The binder covers a patch of exposed strands and neighbouring loops on a GFA family protein from a Myxococcales bacterium. This surface mixes aromatic and aliphatic side chains with charged ones, and the binder, an 85-residue miniprotein, meets it mainly with its own strands.

Target sequence: MSGLSGHCHCGQCKYSVEHEGVFHFCCSCESCTRLSAGGRLLGISVPDETFKSEGPLKLYAYPGGSGEQIELSFCGNCSSQLFARPLQHKGIVILRAGTLDKGIGFKPRKFIFVDEGYDWDLHSF

Starting binder: NKEEEKMKRVIKRVIKKFLKRRGLKLERIVDMAMSERERVVIVTAKDGDKTITYTFVAKRKGKFYYIDIFRENEDEPRKLKVKAQ

This is the structural model for those sequences.
Amino acid sequence: MSGLSGHCHCGQCKYSVEHEGVFHFCCSCESCTRLSAGGRLLGISVPDETFKSEGPLKLYAYPGGSGEQIELSFCGNCSSQLFARPLQHKGIVILRAGTLDKGIGFKPRKFIFVDEGYDWDLHSF
Amino acid sequence: NKEEEKMKRVIKRVIKKFLKRRGLKLERIVDMAMSERERVVIVTAKDGDKTITYTFVAKRKGKFYYIDIFRENEDEPRKLKVKAQ
Repeated sequence: MSGLSGHCHCGQCKYSVEHEGVFHFCCSCESCTRLSAGGRLLGISVPDETFKSEGPLKLYAYPGGSGEQIELSFCGNCSSQLFARPLQHKGIVILRAGTLDKGIGFKPRKFIFVDEGYDWDLHSF
Repeated sequence: NKEEEKMKRVIKRVIKKFLKRRGLKLERIVDMAMSERERVVIVTAKDGDKTITYTFVAKRKGKFYYIDIFRENEDEPRKLKVKAQ
């Protein structure tokens, strides 16, 4: 299968993408660190026209780093954060890689907004 | 804000020049993320009937913008350094 798919913890929200992802990345901006609660966002950008979702999604809208509104979609039952849409730049959906179905690869190519991250967010044991 | 607008103009000029030198026609520019110091832009371009997607990651440091250009399906980015002033 040459696409992506994912689901929330409870399984009620699902998505599928007819694309392997335009850009796989890690983001440490202030919003990403707060919303992820894991110190960083693990993201995959995909074209919106290739993306489908279903289930009891809820939305949280917030301003990004430059004030642009971003819409985060999360499961209304289990709170899993699945994907987000920048509202003023339609055409892109940003997936949360932690919701990918098992067996689907995630290969981040760039860490963005690194200077905004936590000092303790290191990749060592 | 003035710094964000300046970065937008510079990055757009870089995108257009990059595509022109490769004989590619700009189709769409989508901002994925931006701040005063960093901007991430997804660029869709046409090569005849083929669609090629690039991601431009621009970071301002001092008097320069450092720009990584990632082509979909290629591991290594092209790197550019452009004067901010």

All structures and outcomes here are model predictions, and experiments might tell a different story. Each mutant is compared with the reference, the best design up to that point. Mutations are always in the binder.

The double mutant A33P and F70L ranks worse than the starting design. In the first strand, Ala33 lies against the target's Phe113, whereas proline touches the target's His89 and makes a backbone hydrogen bond to it. In the fourth strand, Phe70 reaches the target's Phe23, Arg109 and Lys110, but leucine keeps only Arg109. The whole binder also shifts, and neither mutation can be blamed alone.

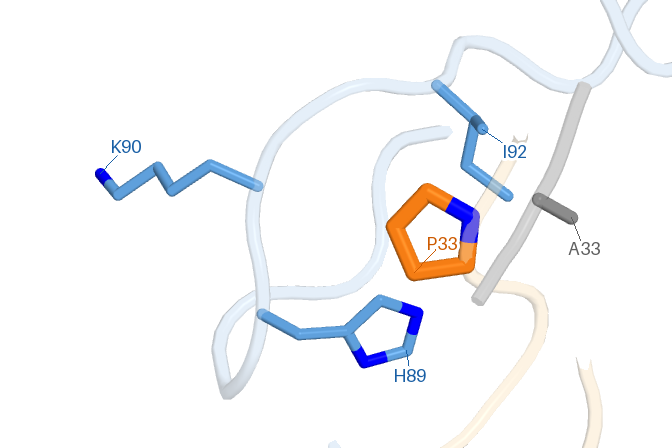
A33P near target His89, Lys90 and Ile92, with the old binder overlaid on the new pose, the old side chain gray, the new one orange and target residues blue. Each close-up shows one of several predicted models, with close polar atoms joined by dashes; the discussion ignores those that don't recur across predictions.

With F70D, predicted binding is weaker. The model cannot place this binder with confidence, so there are no new contacts to read. Aspartate might seem a good partner for the target's Arg109 and Lys110, but it probably cannot replace a broad ring lying against their carbon chains and Phe23.

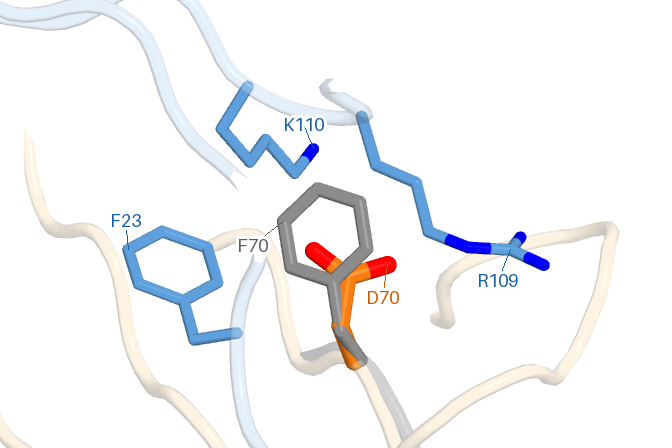
F70D with target Phe23, Arg109 and Lys110.

T53Y is more likely to bind, by the model. In the third strand, Thr53 touches only the target's Val22. Tyrosine keeps that contact, extends to Pro47 and hydrogen bonds to Glu49, so a nonpolar ring with a polar tip appears to suit this mixed surface. The mutant becomes the reference.

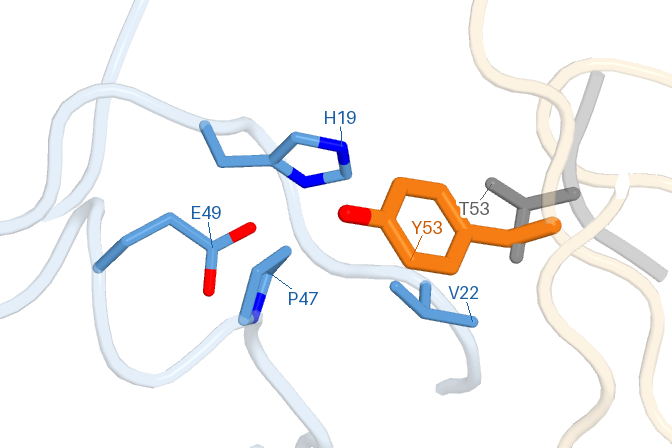
T53Y with target His19, Val22, Pro47 and Glu49.

Combining F70M with E72R gives a mutant that ranks far worse. Met70 retains the target's Phe23 but loses Arg109 and Lys110. In the following binder loop, Glu72 hydrogen bonds to the target's His19, while arginine forms a salt bridge with Glu20 instead. Losing the ring may outweigh that new pairing, although the two effects cannot be separated.

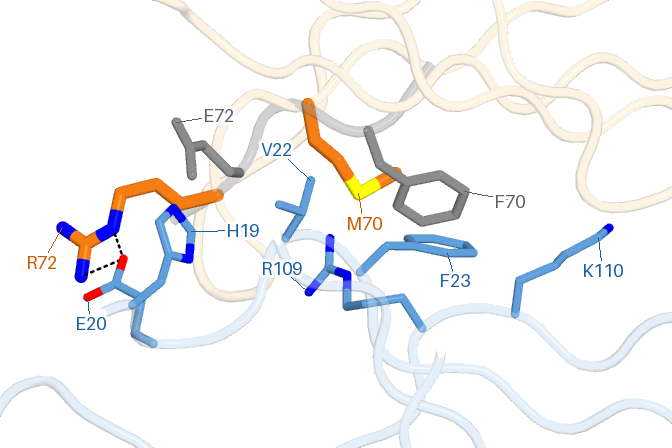
F70M and E72R with target His19, Glu20, Phe23, Arg109 and Lys110.

E38A is inferior by the score. From the second strand, Glu38 rests against the target's Ile112 and Phe113 and hydrogen bonds to the Phe113 backbone. Alanine still touches Phe113, but is too short for Ile112 and has no polar group to offer.

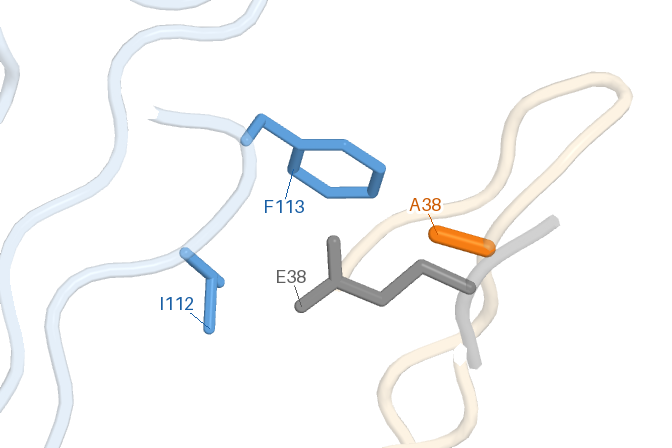
E38A with target Ile112 and Phe113.

E38Q leaves predicted binding about the same. Glutamine also loses the target's Ile112, yet preserves the hydrogen bond to the Phe113 backbone. Comparison with alanine suggests that this bond matters more than the negative charge. The reference keeps Glu38.

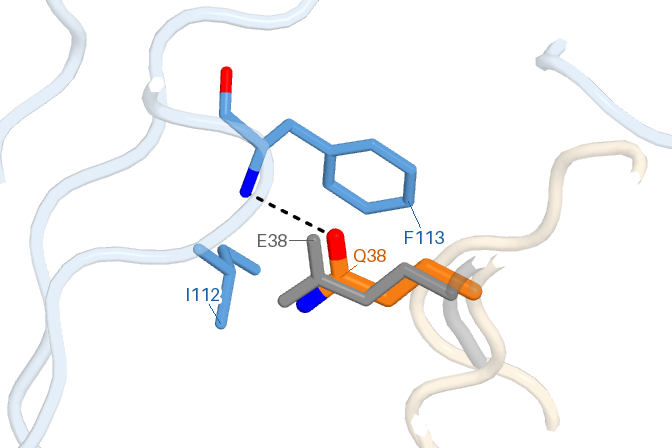
E38Q with target Ile112 and Phe113.

V30T ranks about level with the reference. Threonine has nearly the shape of valine, and at this first-strand position both lie against the target's His89 and Ile92. The added hydroxyl is tolerated, but the mutation is not adopted here.

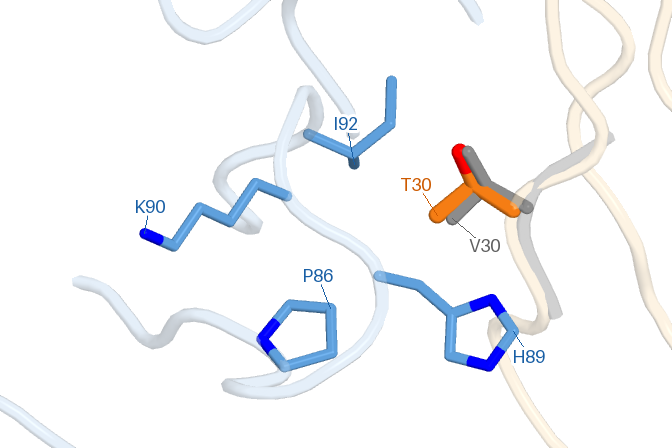
V30T with target Pro86, His89, Lys90 and Ile92.

For S35N, the score is essentially unchanged. Ser35, in the loop after the first strand, only grazes the target's Phe113 and Glu116. Asparagine settles against Phe113 and hydrogen bonds to Glu116. These gains bring no clear benefit, perhaps because an exposed polar group is about as well served by water.

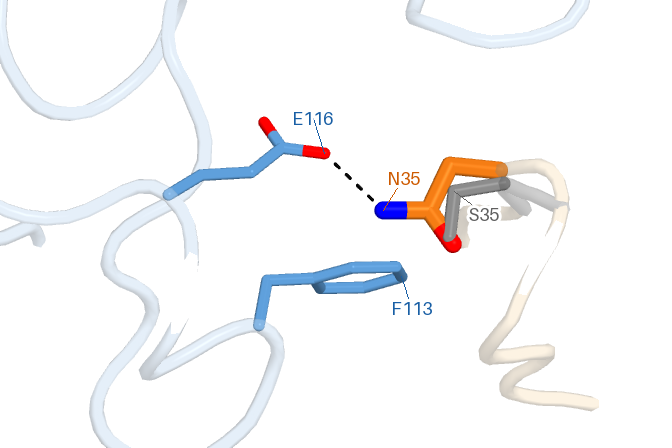
S35N with target Phe113 and Glu116.

S35I is less likely to bind, by the model. Isoleucine makes fuller contact than serine, meeting the target's Gly65, Phe113 and Glu116. However, it puts a branched hydrocarbon beside a carboxylate that it cannot hydrogen bond to, which may explain why the polar residues fare better.

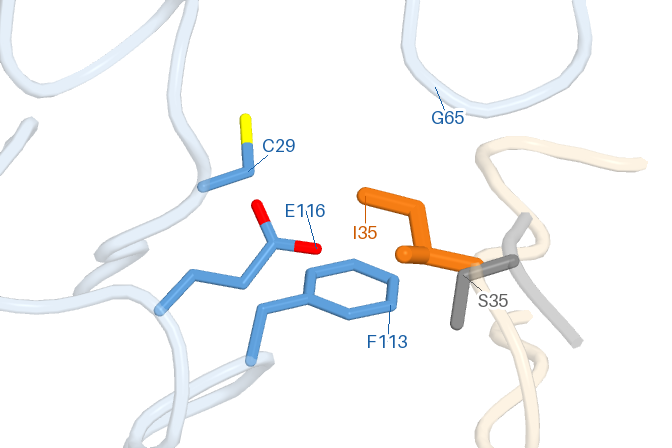
S35I with target Cys29, Gly65, Phe113 and Glu116.

Predicted binding weakens with T55L. Thr55, in the third strand, sits against the target's Phe23, and leucine reaches Lys110 as well. Meanwhile, the binder's Phe70 loses its hold on Phe23 and Arg109. The larger side chain seems to gain its contact at a neighbour's expense.

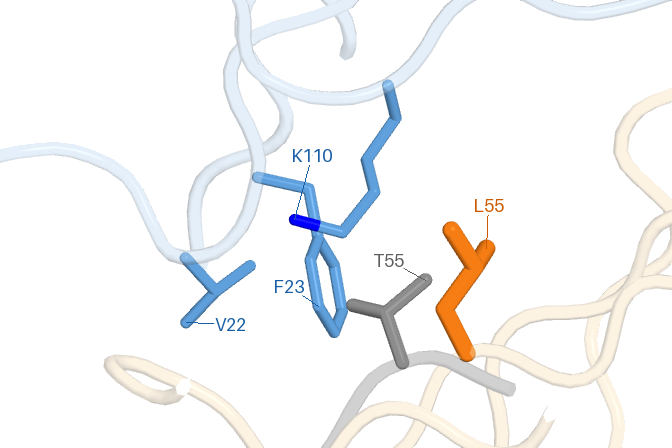
T55L with target Val22, Phe23 and Lys110.

A33E is about as likely to bind as the reference, by the model. Glutamate keeps alanine's contact with the target's Phe113, adds Cys29 and hydrogen bonds to the Gly65 backbone. The cost of drawing a charge out of water may cancel these gains, and the mutation is left behind.

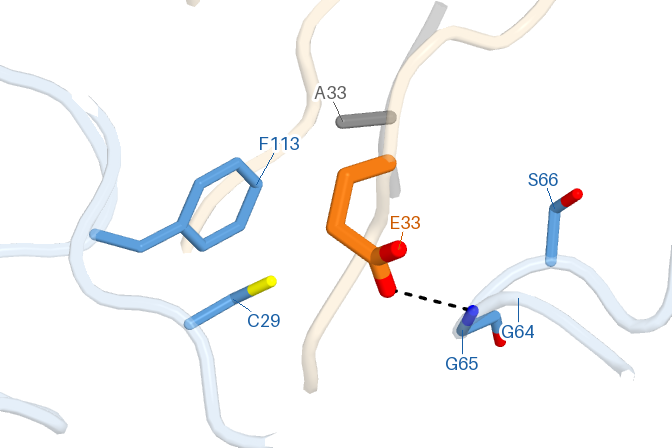
A33E with target Cys29, Gly64, Gly65, Ser66 and Phe113.

F70Q ranks worse. Where phenylalanine spans the target's Phe23, Arg109 and Lys110, glutamine only brushes Arg109. The binder's Lys79 also comes close to the like charge of Lys110. As with aspartate, a polar side chain looks a poor substitute for the ring.

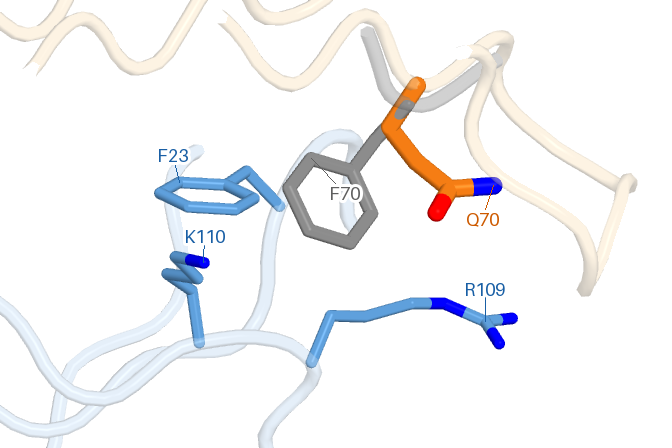
F70Q with target Phe23, Arg109 and Lys110.

Together, V30I and Y53M are inferior by the score. Ile30 holds the target's Ile92 but loses His89. Met53 keeps the target's Val22 and Pro47 and adds Ile92, but cannot make tyrosine's hydrogen bond to Glu49. Either loss could contribute.

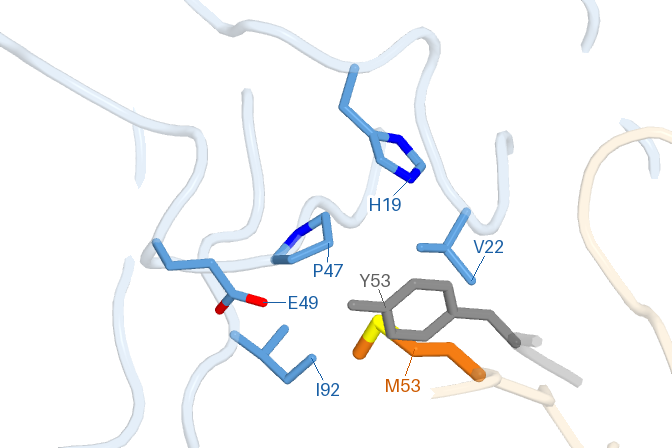
Y53M with target His19, Val22, Pro47, Glu49 and Ile92.

Pairing V30T with P77E makes predicted binding stronger. Thr30 keeps valine's contacts with the target's His89 and Ile92 and now hydrogen bonds to the Lys90 backbone. At loop position 77, neither proline nor glutamate touches the target consistently. Since V30T alone made little difference, the gain presumably involves P77E, by itself or in combination, though these contacts do not show how. Both mutations enter the reference.

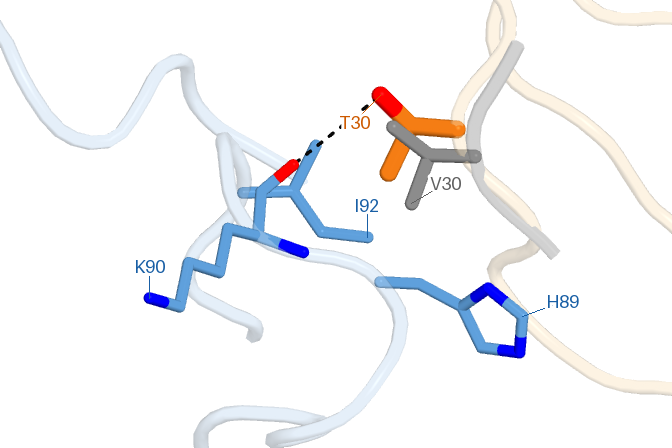
V30T with target His89, Lys90 and Ile92.

A33G is superior by the score. Removing the methyl group leaves only a glancing contact with the target's Phe113. Nearby, the binder's Arg28 gains the target's Gly91, and Thr30 trades His89 for Pro86, while Glu72 adds a backbone hydrogen bond to Arg109. Glycine may let the strand settle more comfortably, so that the benefit arises at other residues. This mutant is the new reference.

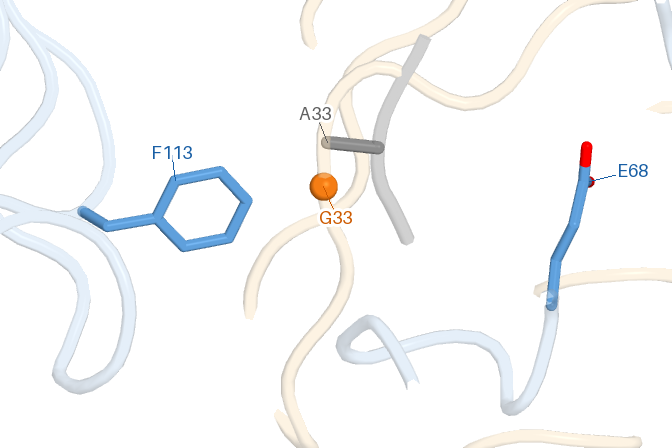
A33G with target Glu68 and Phe113.

E5K makes no appreciable difference to the ranking. Position 5 lies in the binder's first helix, and neither side chain has a lasting contact with the target. The charge reversal appears too remote to matter and is not kept.

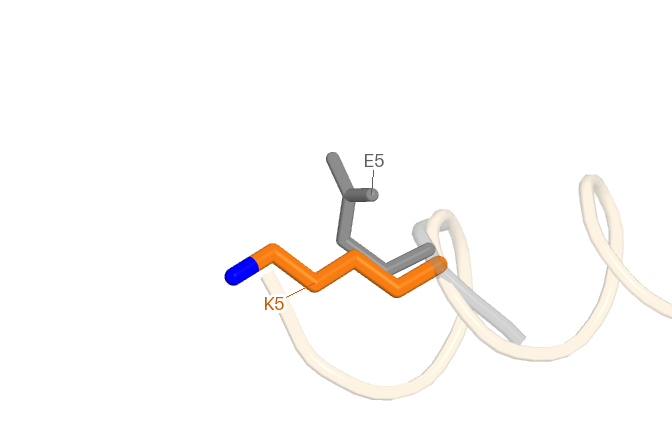
E5K, with no target residue near enough to draw.

With T55W, predicted binding is far weaker. Tryptophan keeps threonine's contact with the target's Phe23 and extends to Phe25. However, the binder's Val40 loses Phe23, Met32 loses Ser45 and Arg28 loses Gly91. As with leucine, extra bulk here seems to disturb the surrounding fit.

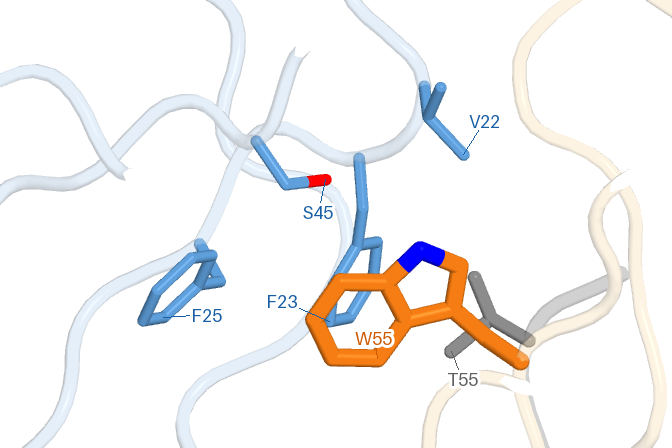
T55W with target Val22, Phe23, Phe25 and Ser45.

The best design overall carries T53Y, V30T, P77E and A33G. It ranks far better than the starting binder, and its predicted interface is confident. In this final model, Glu77 forms salt bridges with the target's Arg109 and Lys110, a possible explanation for the earlier gain, although they were not steady contacts when it was introduced.

Final binder: NKEEEKMKRVIKRVIKKFLKRRGLKLERITDMGMSERERVVIVTAKDGDKTIYYTFVAKRKGKFYYIDIFRENEDEERKLKVKAQ

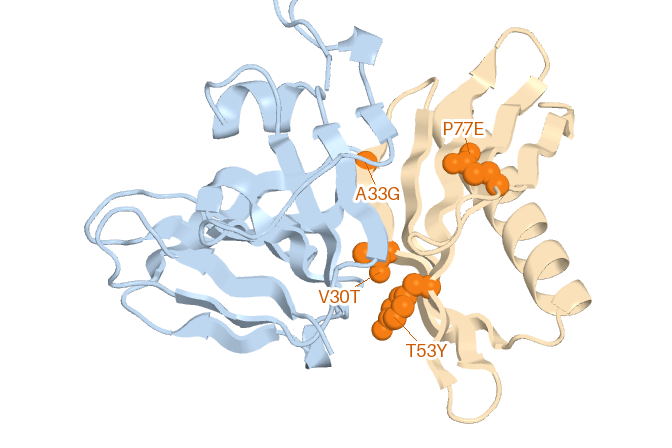
The final complex, with the target pale blue, the binder pale orange and side chains that differ from the start as orange spheres.

For this target, the predictions favor a close-fitting nonpolar centre with polar contacts around it. The binder's Met32, Val40 and Ile42 cover the target's Val22, Phe23, Phe25, Ile92, Ile94 and Ile112, although these binder positions were never varied. Phenylalanine is preferred at 70, against the target's Phe23, Arg109 and Lys110, with acidic Asp68 and Glu77 pairing with those positive charges. Tyrosine at 53 links the target's Val22 and Pro47 to Glu49. Position 38 suits a long polar side chain, glutamate or glutamine, that can bond to the target's Phe113 backbone.

Elsewhere, the model prefers small residues: threonine at 55, glycine at 33, and threonine at 30 in company with Glu77. It disfavors bulk at 55, isoleucine at 35, alanine at 38 and every tested mutant lacking Phe70. Added contacts alone are a poor guide to predicted binding, especially when they displace those of a neighbour.